Mutating a nanobody against a Pseudomonas OmpR/PhoB-type domain

The target is an OmpR/PhoB-type domain-containing protein from Pseudomonas.

Target sequence: MRAIPPTMNDLAYADLNLNALKREAICKNKRVVVKGTSFRLLSLLVINANNIVSRQSIFKDVWGFNFDPGTKRIEVQLNYLRKTLRLLGSTAVIETHRGKGLRLVEHS

Starting nanobody, numbered sequentially rather than by an antibody scheme: QLQLVESGGGLVQAGGSLRLSCTASGSYGRIGWFRQGPGKEREFVAVIYPAFGMTYYVDSVKGRFTISRDNAKNTLYLQMNSLKSEDTAVYYCAAGQGANSPYDYWGKGTRVTVSS

Modelled complex:
């Protein structure tokens, strides 16, 4: 088992690692390709781990919208990401903070 | 050893514009700008995460400052528009080896003075 060195292509939080070049989420010895906007959302949450990311920030950073279109785009991505984290067996969990946004945290 | 060299500082009138440059000698996971005004603590200004295509700014510069990179020159830019006297500071380029790494690499800084 090797240590994961810091590189320009990697992000890490808890037992979760993201590789931007391969668009993969990695936990222990499992890896899953995370497509398109789901990878951008997960990256945004990892960069801001332990902090709430507002709906406005998510729409701006994931889709480039300067407004909340009132659609369920975030919820669709969130459902996929929660499934992905469960498949990886990650201790990282995405919390929904109603009226505020999303937050990535570590559950013990 | 990653080296960062800033340039482009100077004296500019309020309302004016200035572009700072930072040339890097190697790779990084994040790179950005910090500043320290007279008698103040060093504060974050802007950062880019190249592999993730994400940028962040402190609220006081949003809409006025733009961070960008030239990959061919391995050079980071800070375009500063609508400058105010409170933007007067020494501006530092700083980098982390990985995207979550501490800012362990710093340039010597370039001075920006905004006159009224």

All structures and binding outcomes here are predictions from a computer model of the interface, not measurements.

Should I expect Met54 to Leu to leave binding intact, or change it? Prediction: leave it intact. In the binder's CDR2 loop, Met54 lies against Arg40, Ser43 and Leu44 on a target helix. Leucine keeps Ser43 and exchanges the others for Ile47, apparently an even trade. The starting design remains the baseline.

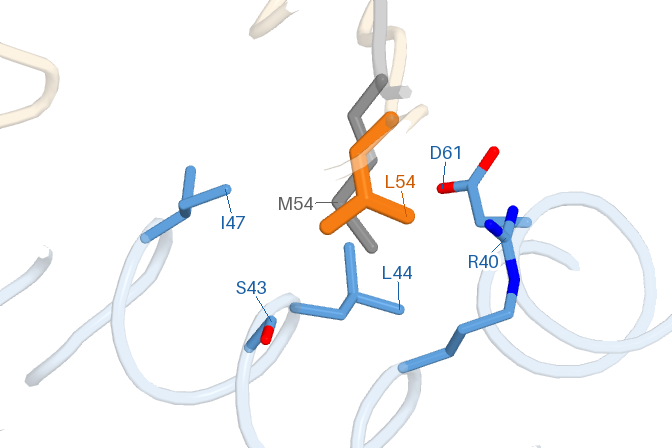
Met54 to Leu, with the old side chain gray, the new one orange, and target Arg40, Ser43, Leu44, Ile47 and Asp61 blue. Only one of the repeated predictions is pictured each time, with dashes for its possible hydrogen bonds; the text follows the consensus of the predictions, so the two can differ.

I'm deciding whether to order a candidate with Met54 to Leu, Asn100 to Arg and Ser101 to Asn. Does it bind better or worse than the baseline? Prediction: better; binding improves. In CDR3, Asn100 touches target Leu11 and hydrogen-bonds to the Ala12 backbone, while the longer arginine rests on Ala12 and bonds to the Ala14 backbone. Asn101 finds no steady partner, but binder Tyr49, Gln97 and Ala99 pick up target Leu11, Met8 and Asp10, respectively. Since Leu54 alone is neutral, the CDR3 pair probably supplies the gain. All three mutations carry forward.

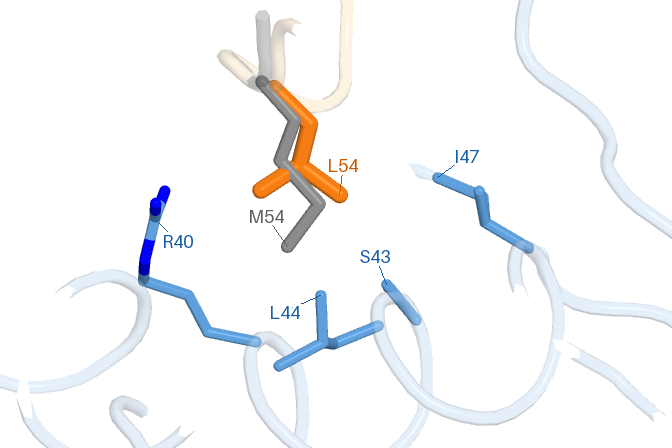
Met54 to Leu beside target Arg40, Ser43, Leu44 and Ile47.

Should Tyr28 to Asn with Tyr49 to Ile be considered a gain-of-binding candidate? Prediction: no, it loses heavily. The model cannot place it reliably. Binder Tyr49 spans target Leu11 and Ile47, while Tyr28, in CDR1, only grazes Met8. Losing the aromatic bridge may hurt, but either mutation could be responsible.

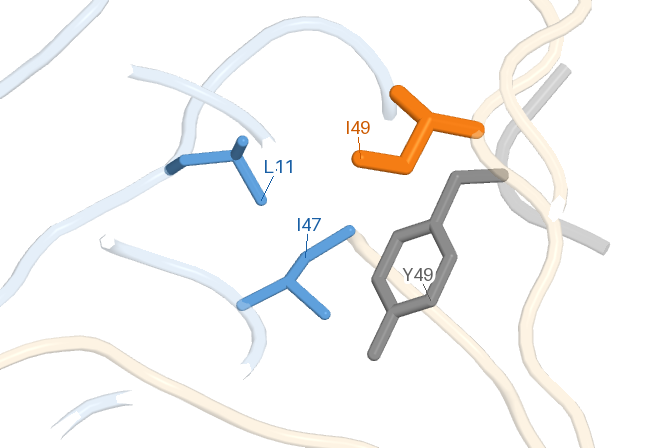
Tyr49 to Ile with target Leu11 and Ile47.

Should I expect Leu54 to Phe to change binding? Prediction: yes, for the better. Phenylalanine retains leucine's contacts with target Ser43 and Ile47 and adds Arg40, Leu44 and Asp61. A broad ring seems to cover this helical surface better than leucine or methionine. Elsewhere, binder Gln97 gains a backbone hydrogen bond to target Thr7, and Tyr56 lets go of target Leu44. Phe54 joins the baseline.

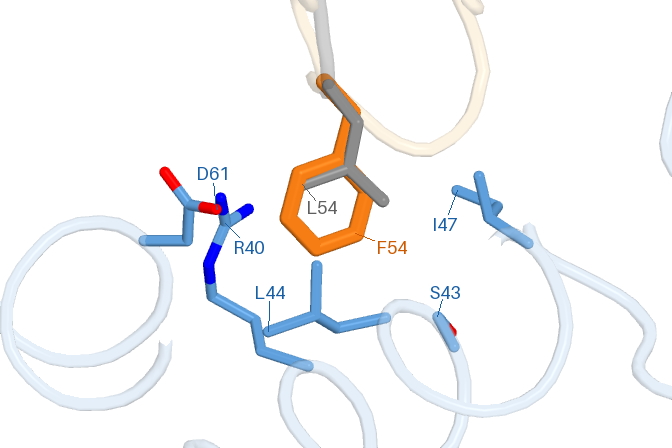
Leu54 to Phe among target Arg40, Ser43, Leu44, Ile47 and Asp61.

Does a candidate with Gly29 to Phe, Tyr56 to Asn and Ala99 to Thr bind better or worse? Prediction: much worse. No dependable complex emerges. In the baseline, Gly29 skims target Met8, Tyr56 hydrogen-bonds to Asn48, and Ala99 fits against the target's Asp10 and Leu11, pairing backbones with Ala12. Extra bulk at 29 or 99 could disturb that fit.

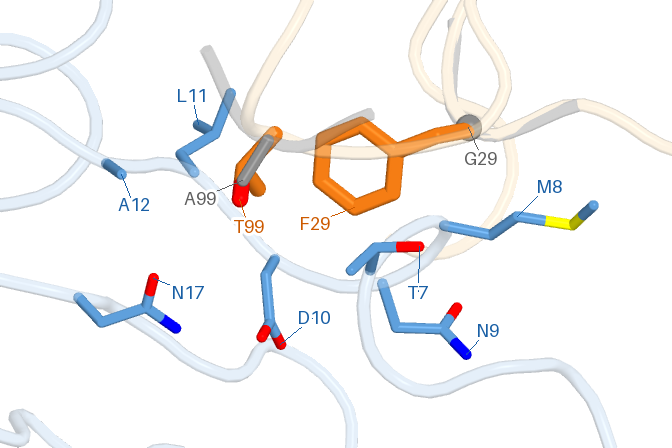
Ala99 to Thr and Gly29 to Phe, overlaid on the earlier pose, near target Met8, Asp10, Leu11 and Ala12.

Is combining Ser27 to Asp, Phe52 to His and Gln97 to Lys a gain for binding? Prediction: no, a large loss. Its placement is uncertain. Binder Phe52 normally nestles among target residues including Leu11, Leu18, Ala20 and Phe39, a greasy setting that probably suits polar histidine poorly. The other mutations put charges where the binder meets target Met8.

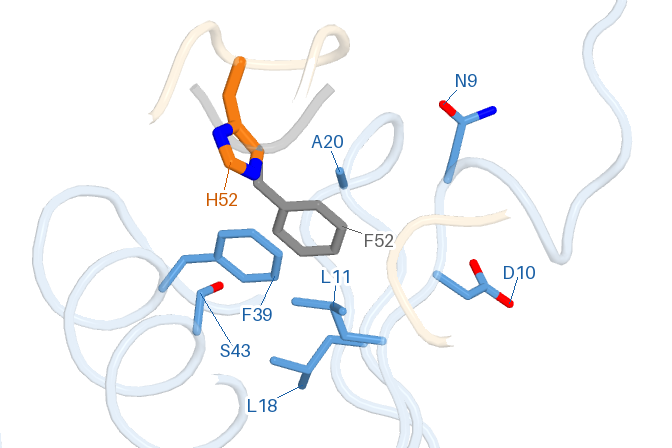
Phe52 to His, overlaid on the earlier pose, with target Leu11, Leu18, Ala20 and Phe39.

Will Gln97 to Gly, Gly98 to Ala and Arg100 to Tyr leave binding intact? Prediction: no, they change it greatly for the worse. The model settles on no clear arrangement. Baseline Gln97 makes backbone hydrogen bonds with target Thr7 and Met8, and Arg100 bonds to Ala14. Moving the glycine may reshape CDR3, and tyrosine may not replace arginine's bond.

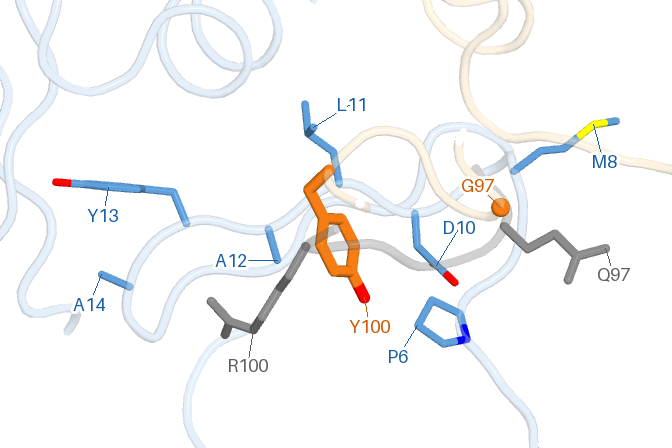
Arg100 to Tyr and Gln97 to Gly near target Met8, Ala12 and Ala14.

If I order Tyr49 to Lys with Ala99 to Met, do I get better or worse binding? Prediction: worse; binding drops sharply. Without a trustworthy structure, the old contacts are the only guide. Lysine would bring charge to the target's hydrophobic Leu11 and Ile47, and methionine might crowd the backbone pairing with Ala12.

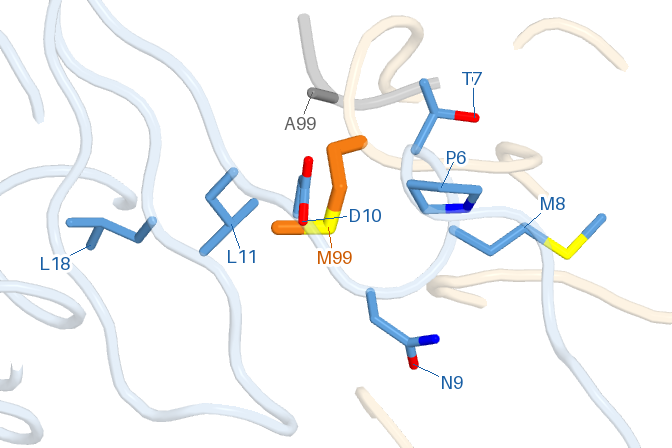
Ala99 to Met, overlaid on the earlier pose, near target Asp10, Leu11 and Leu18.

Should Ala51 to Tyr with Pro102 to Ser count as a gain-of-binding candidate? Prediction: yes, it gains binding. Alanine reaches only target Asn9, whereas tyrosine covers Met8 too. Binder Tyr56 settles against target Leu44 and Ile47, and Asn101 hydrogen-bonds to the Ile47 backbone. Position 102 has no lasting contact either way, but removing proline could relax CDR3, so neither mutation gets sole credit. Both enter the baseline.

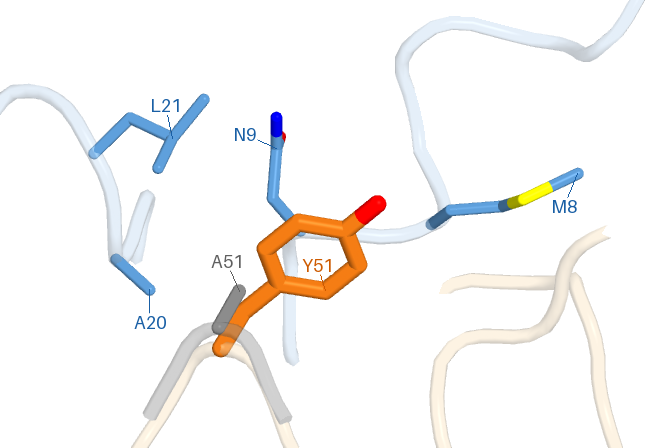
Ala51 to Tyr beside target Met8, Asn9, Ala20 and Leu21.

Should I expect Tyr51 to Leu to preserve binding, or change it? Prediction: change it, much for the worse. The binder no longer has a convincing position. Branched leucine may fit poorly where the flat ring lies on target Met8 and Asn9. Lost size alone seems insufficient, since earlier baselines manage with alanine.

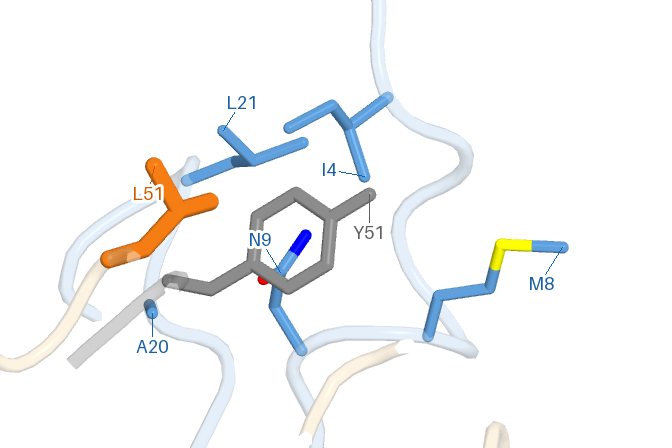
Tyr51 to Leu with target Ile4, Met8, Asn9, Ala20 and Leu21.

Does Tyr51 to Gly bind better or worse than the baseline? Prediction: far worse. Glycine gives up target Met8 and merely brushes Asn9 and Ala20, and binder Gln97 also loses Met8. Besides removing the ring, glycine may loosen the loop that holds Phe52.

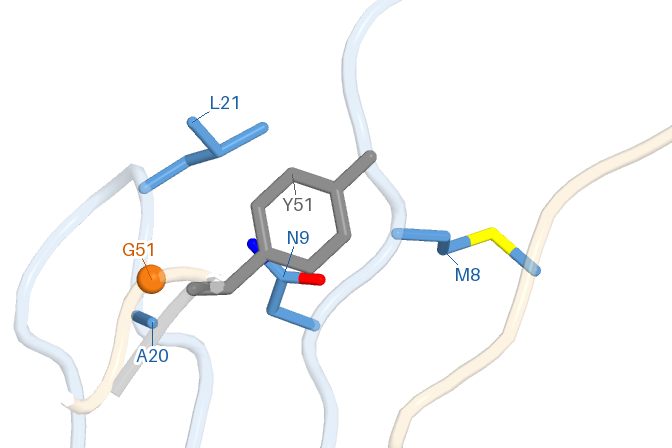
Tyr51 to Gly beside target Met8, Asn9, Ala20 and Leu21.

Is Tyr28 to Val with Tyr56 to Asn a gain-of-binding candidate? Prediction: no, binding falls steeply. Either residue at 28 only skims target Met8. At 56, asparagine abandons target Leu44 and Ile47 for a faint touch on Asn48. Lost hydrophobic cover is a plausible cause, though Val28 may contribute.

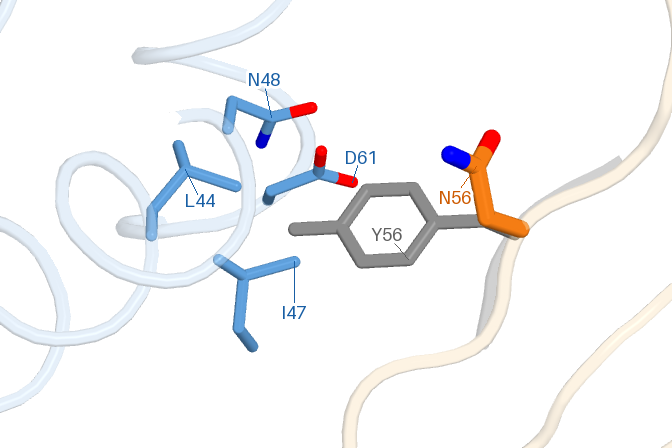
Tyr56 to Asn with target Leu44, Ile47, Asn48 and Asp61.

Would Ala99 to Tyr, Arg100 to Ile and Tyr105 to Gln leave binding intact? Prediction: no, they weaken it severely. The modelled complex is unreliable. A ring at 99 may not fit against the target strand, and isoleucine cannot make arginine's side-chain bond to target Ala14. Binder Tyr105 has no regular target contact to lose.

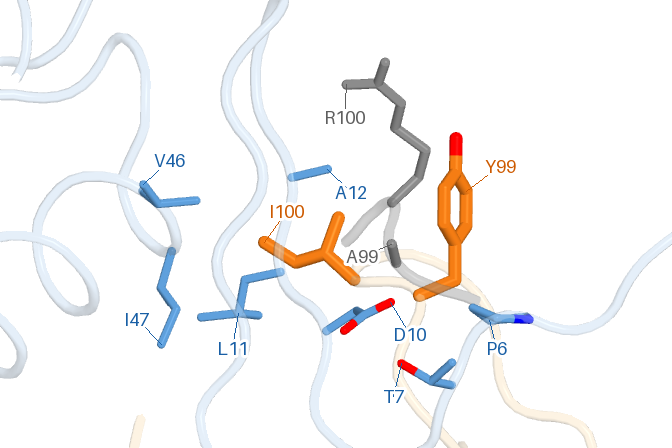
Ala99 to Tyr and Arg100 to Ile near target Asp10, Leu11 and Ala12.

Suppose I order Phe52 to Lys, Gly53 to Gln and Arg100 to Asp together. Is binding better or worse? Prediction: much worse. No credible placement results. Burying lysine among target Leu11, Leu18 and Phe39 would probably be costly. The candidate also adds bulk near target Arg40 and shortens the side chain that reaches Ala14.

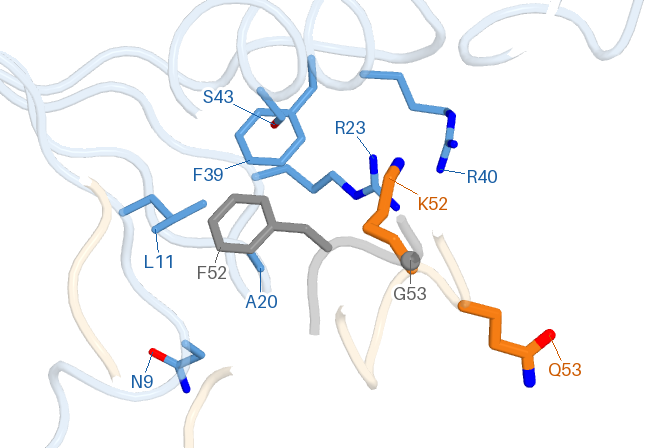
Phe52 to Lys and Gly53 to Gln, overlaid on the earlier pose, near target Leu11, Phe39 and Arg40.

Should Tyr28 to Met be considered a gain-of-binding mutation? Prediction: no, it loses a great deal. The model cannot seat the binder with confidence. Tyr28 hardly reaches target Met8, so contacts do not explain this; perhaps the ring supports the binder's own loops.

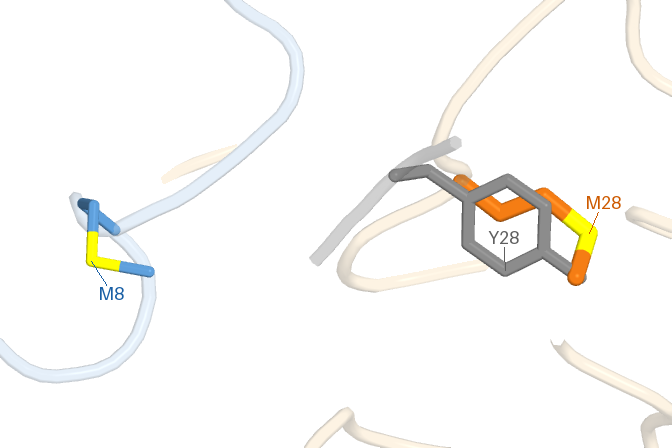
Tyr28 to Met beside target Met8.

Should I expect Ala99 to Phe, Arg100 to Leu and Asn101 to Met to change binding? Prediction: yes, greatly for the worse. The bound arrangement is unresolved. These nonpolar side chains cannot reproduce the hydrogen bonds from Arg100 and Asn101 to the target backbone at Ala14 and Ile47, and phenylalanine may overfill alanine's space.

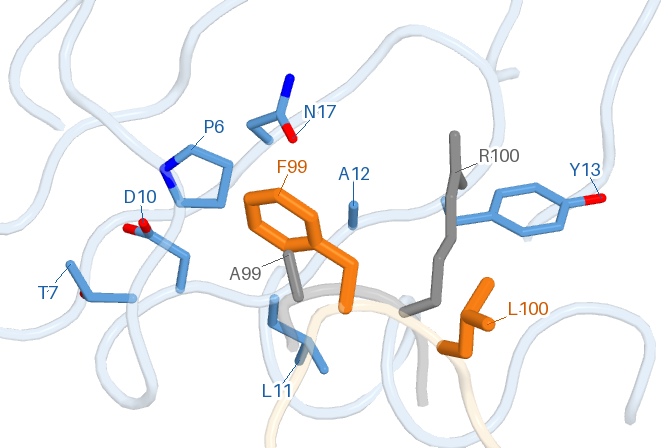
Ala99 to Phe and Arg100 to Leu near target Asp10, Leu11, Ala12 and Tyr13.

Does a candidate with Tyr51 to Ala, Phe54 to Leu and Ala99 to Val bind better or worse? Prediction: worse, by a wide margin. Ala51 loses target Met8, and Leu54 holds only Ser43. Val99 keeps the backbone bond to target Ala12 but loses Leu11, while binder Arg100 stops resting on Ala12. The losses probably add up.

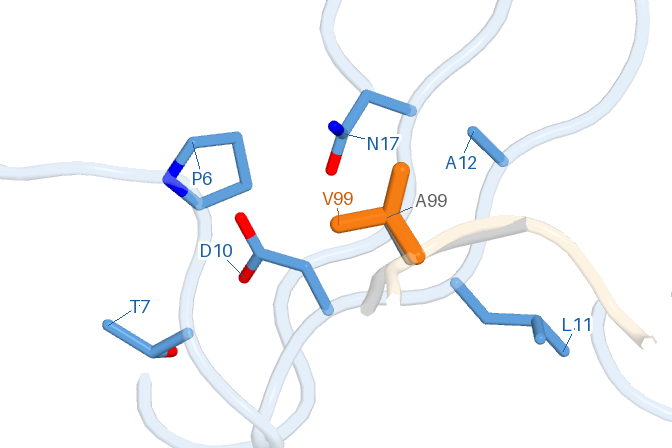
Ala99 to Val with target Asp10, Leu11 and Ala12.

Is Gln97 to Tyr a gain-of-binding mutation? Prediction: no, it brings a large loss. Tyrosine lies on target Pro6 and Thr7 instead of Met8. Binder Ala99 loses its packing with target Asp10 and Leu11, as does Arg100 with Ala12. The ring seems to draw CDR3 off the strand, outweighing a new backbone bond from Gly53 to target Arg40.

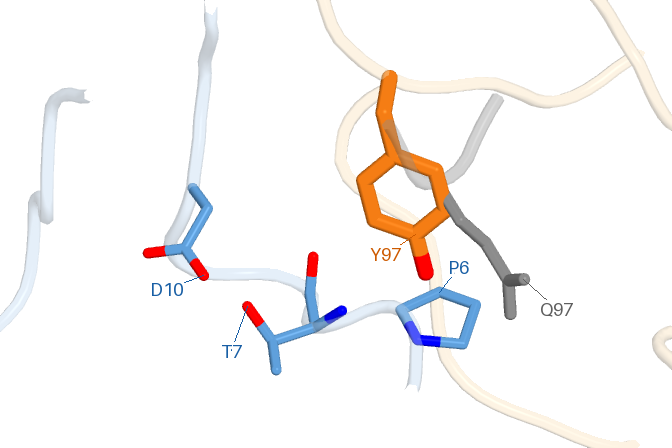
Gln97 to Tyr, with the old binder overlaid on the new pose, near target Pro6, Thr7 and Asp10.

The best design carries Ala51 to Tyr, Met54 to Phe, Asn100 to Arg, Ser101 to Asn and Pro102 to Ser, and is predicted to bind far better than the start.

Final sequence: QLQLVESGGGLVQAGGSLRLSCTASGSYGRIGWFRQGPGKEREFVAVIYPYFGFTYYVDSVKGRFTISRDNAKNTLYLQMNSLKSEDTAVYYCAAGQGARNSYDYWGKGTRVTVSS

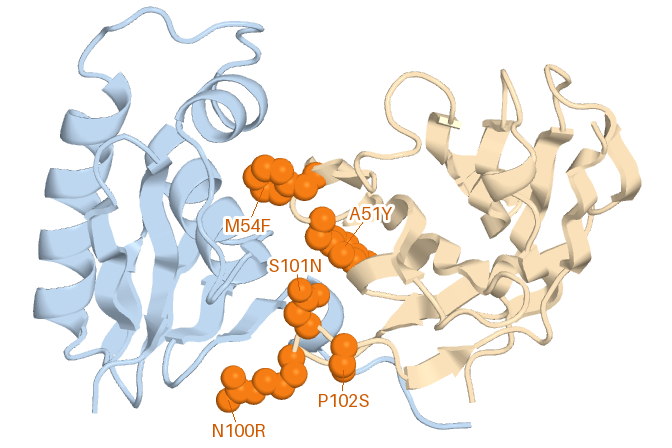
The final complex, with the target pale blue, the binder pale orange, and side chains that differ from the start as orange spheres.

For this target, the predictions favor an aromatic face in and around the binder's CDR2. Phe52 sits among target Leu11, Leu18 and Phe39, Phe54 and Tyr56 cover the helix at Leu44 and Ile47, Tyr49 bridges Leu11 and Ile47, and Tyr51 lies over Met8 and Asn9. Single mutations support the rings at 51 and 54; the case for the others rests on contacts and combined changes.

In CDR3, they favor Gln97 against target Met8, a small Ala99 beside the target strand, and polar Arg100 and Asn101 bonding to the target backbone, though only position 97 is tested alone. They also favor keeping Tyr28, despite its slight contact. They disfavor charged or small polar replacements on the aromatic face, a tyrosine at 97, and combinations that enlarge Ala99 or remove the hydrogen-bonding side chains at 100 and 101.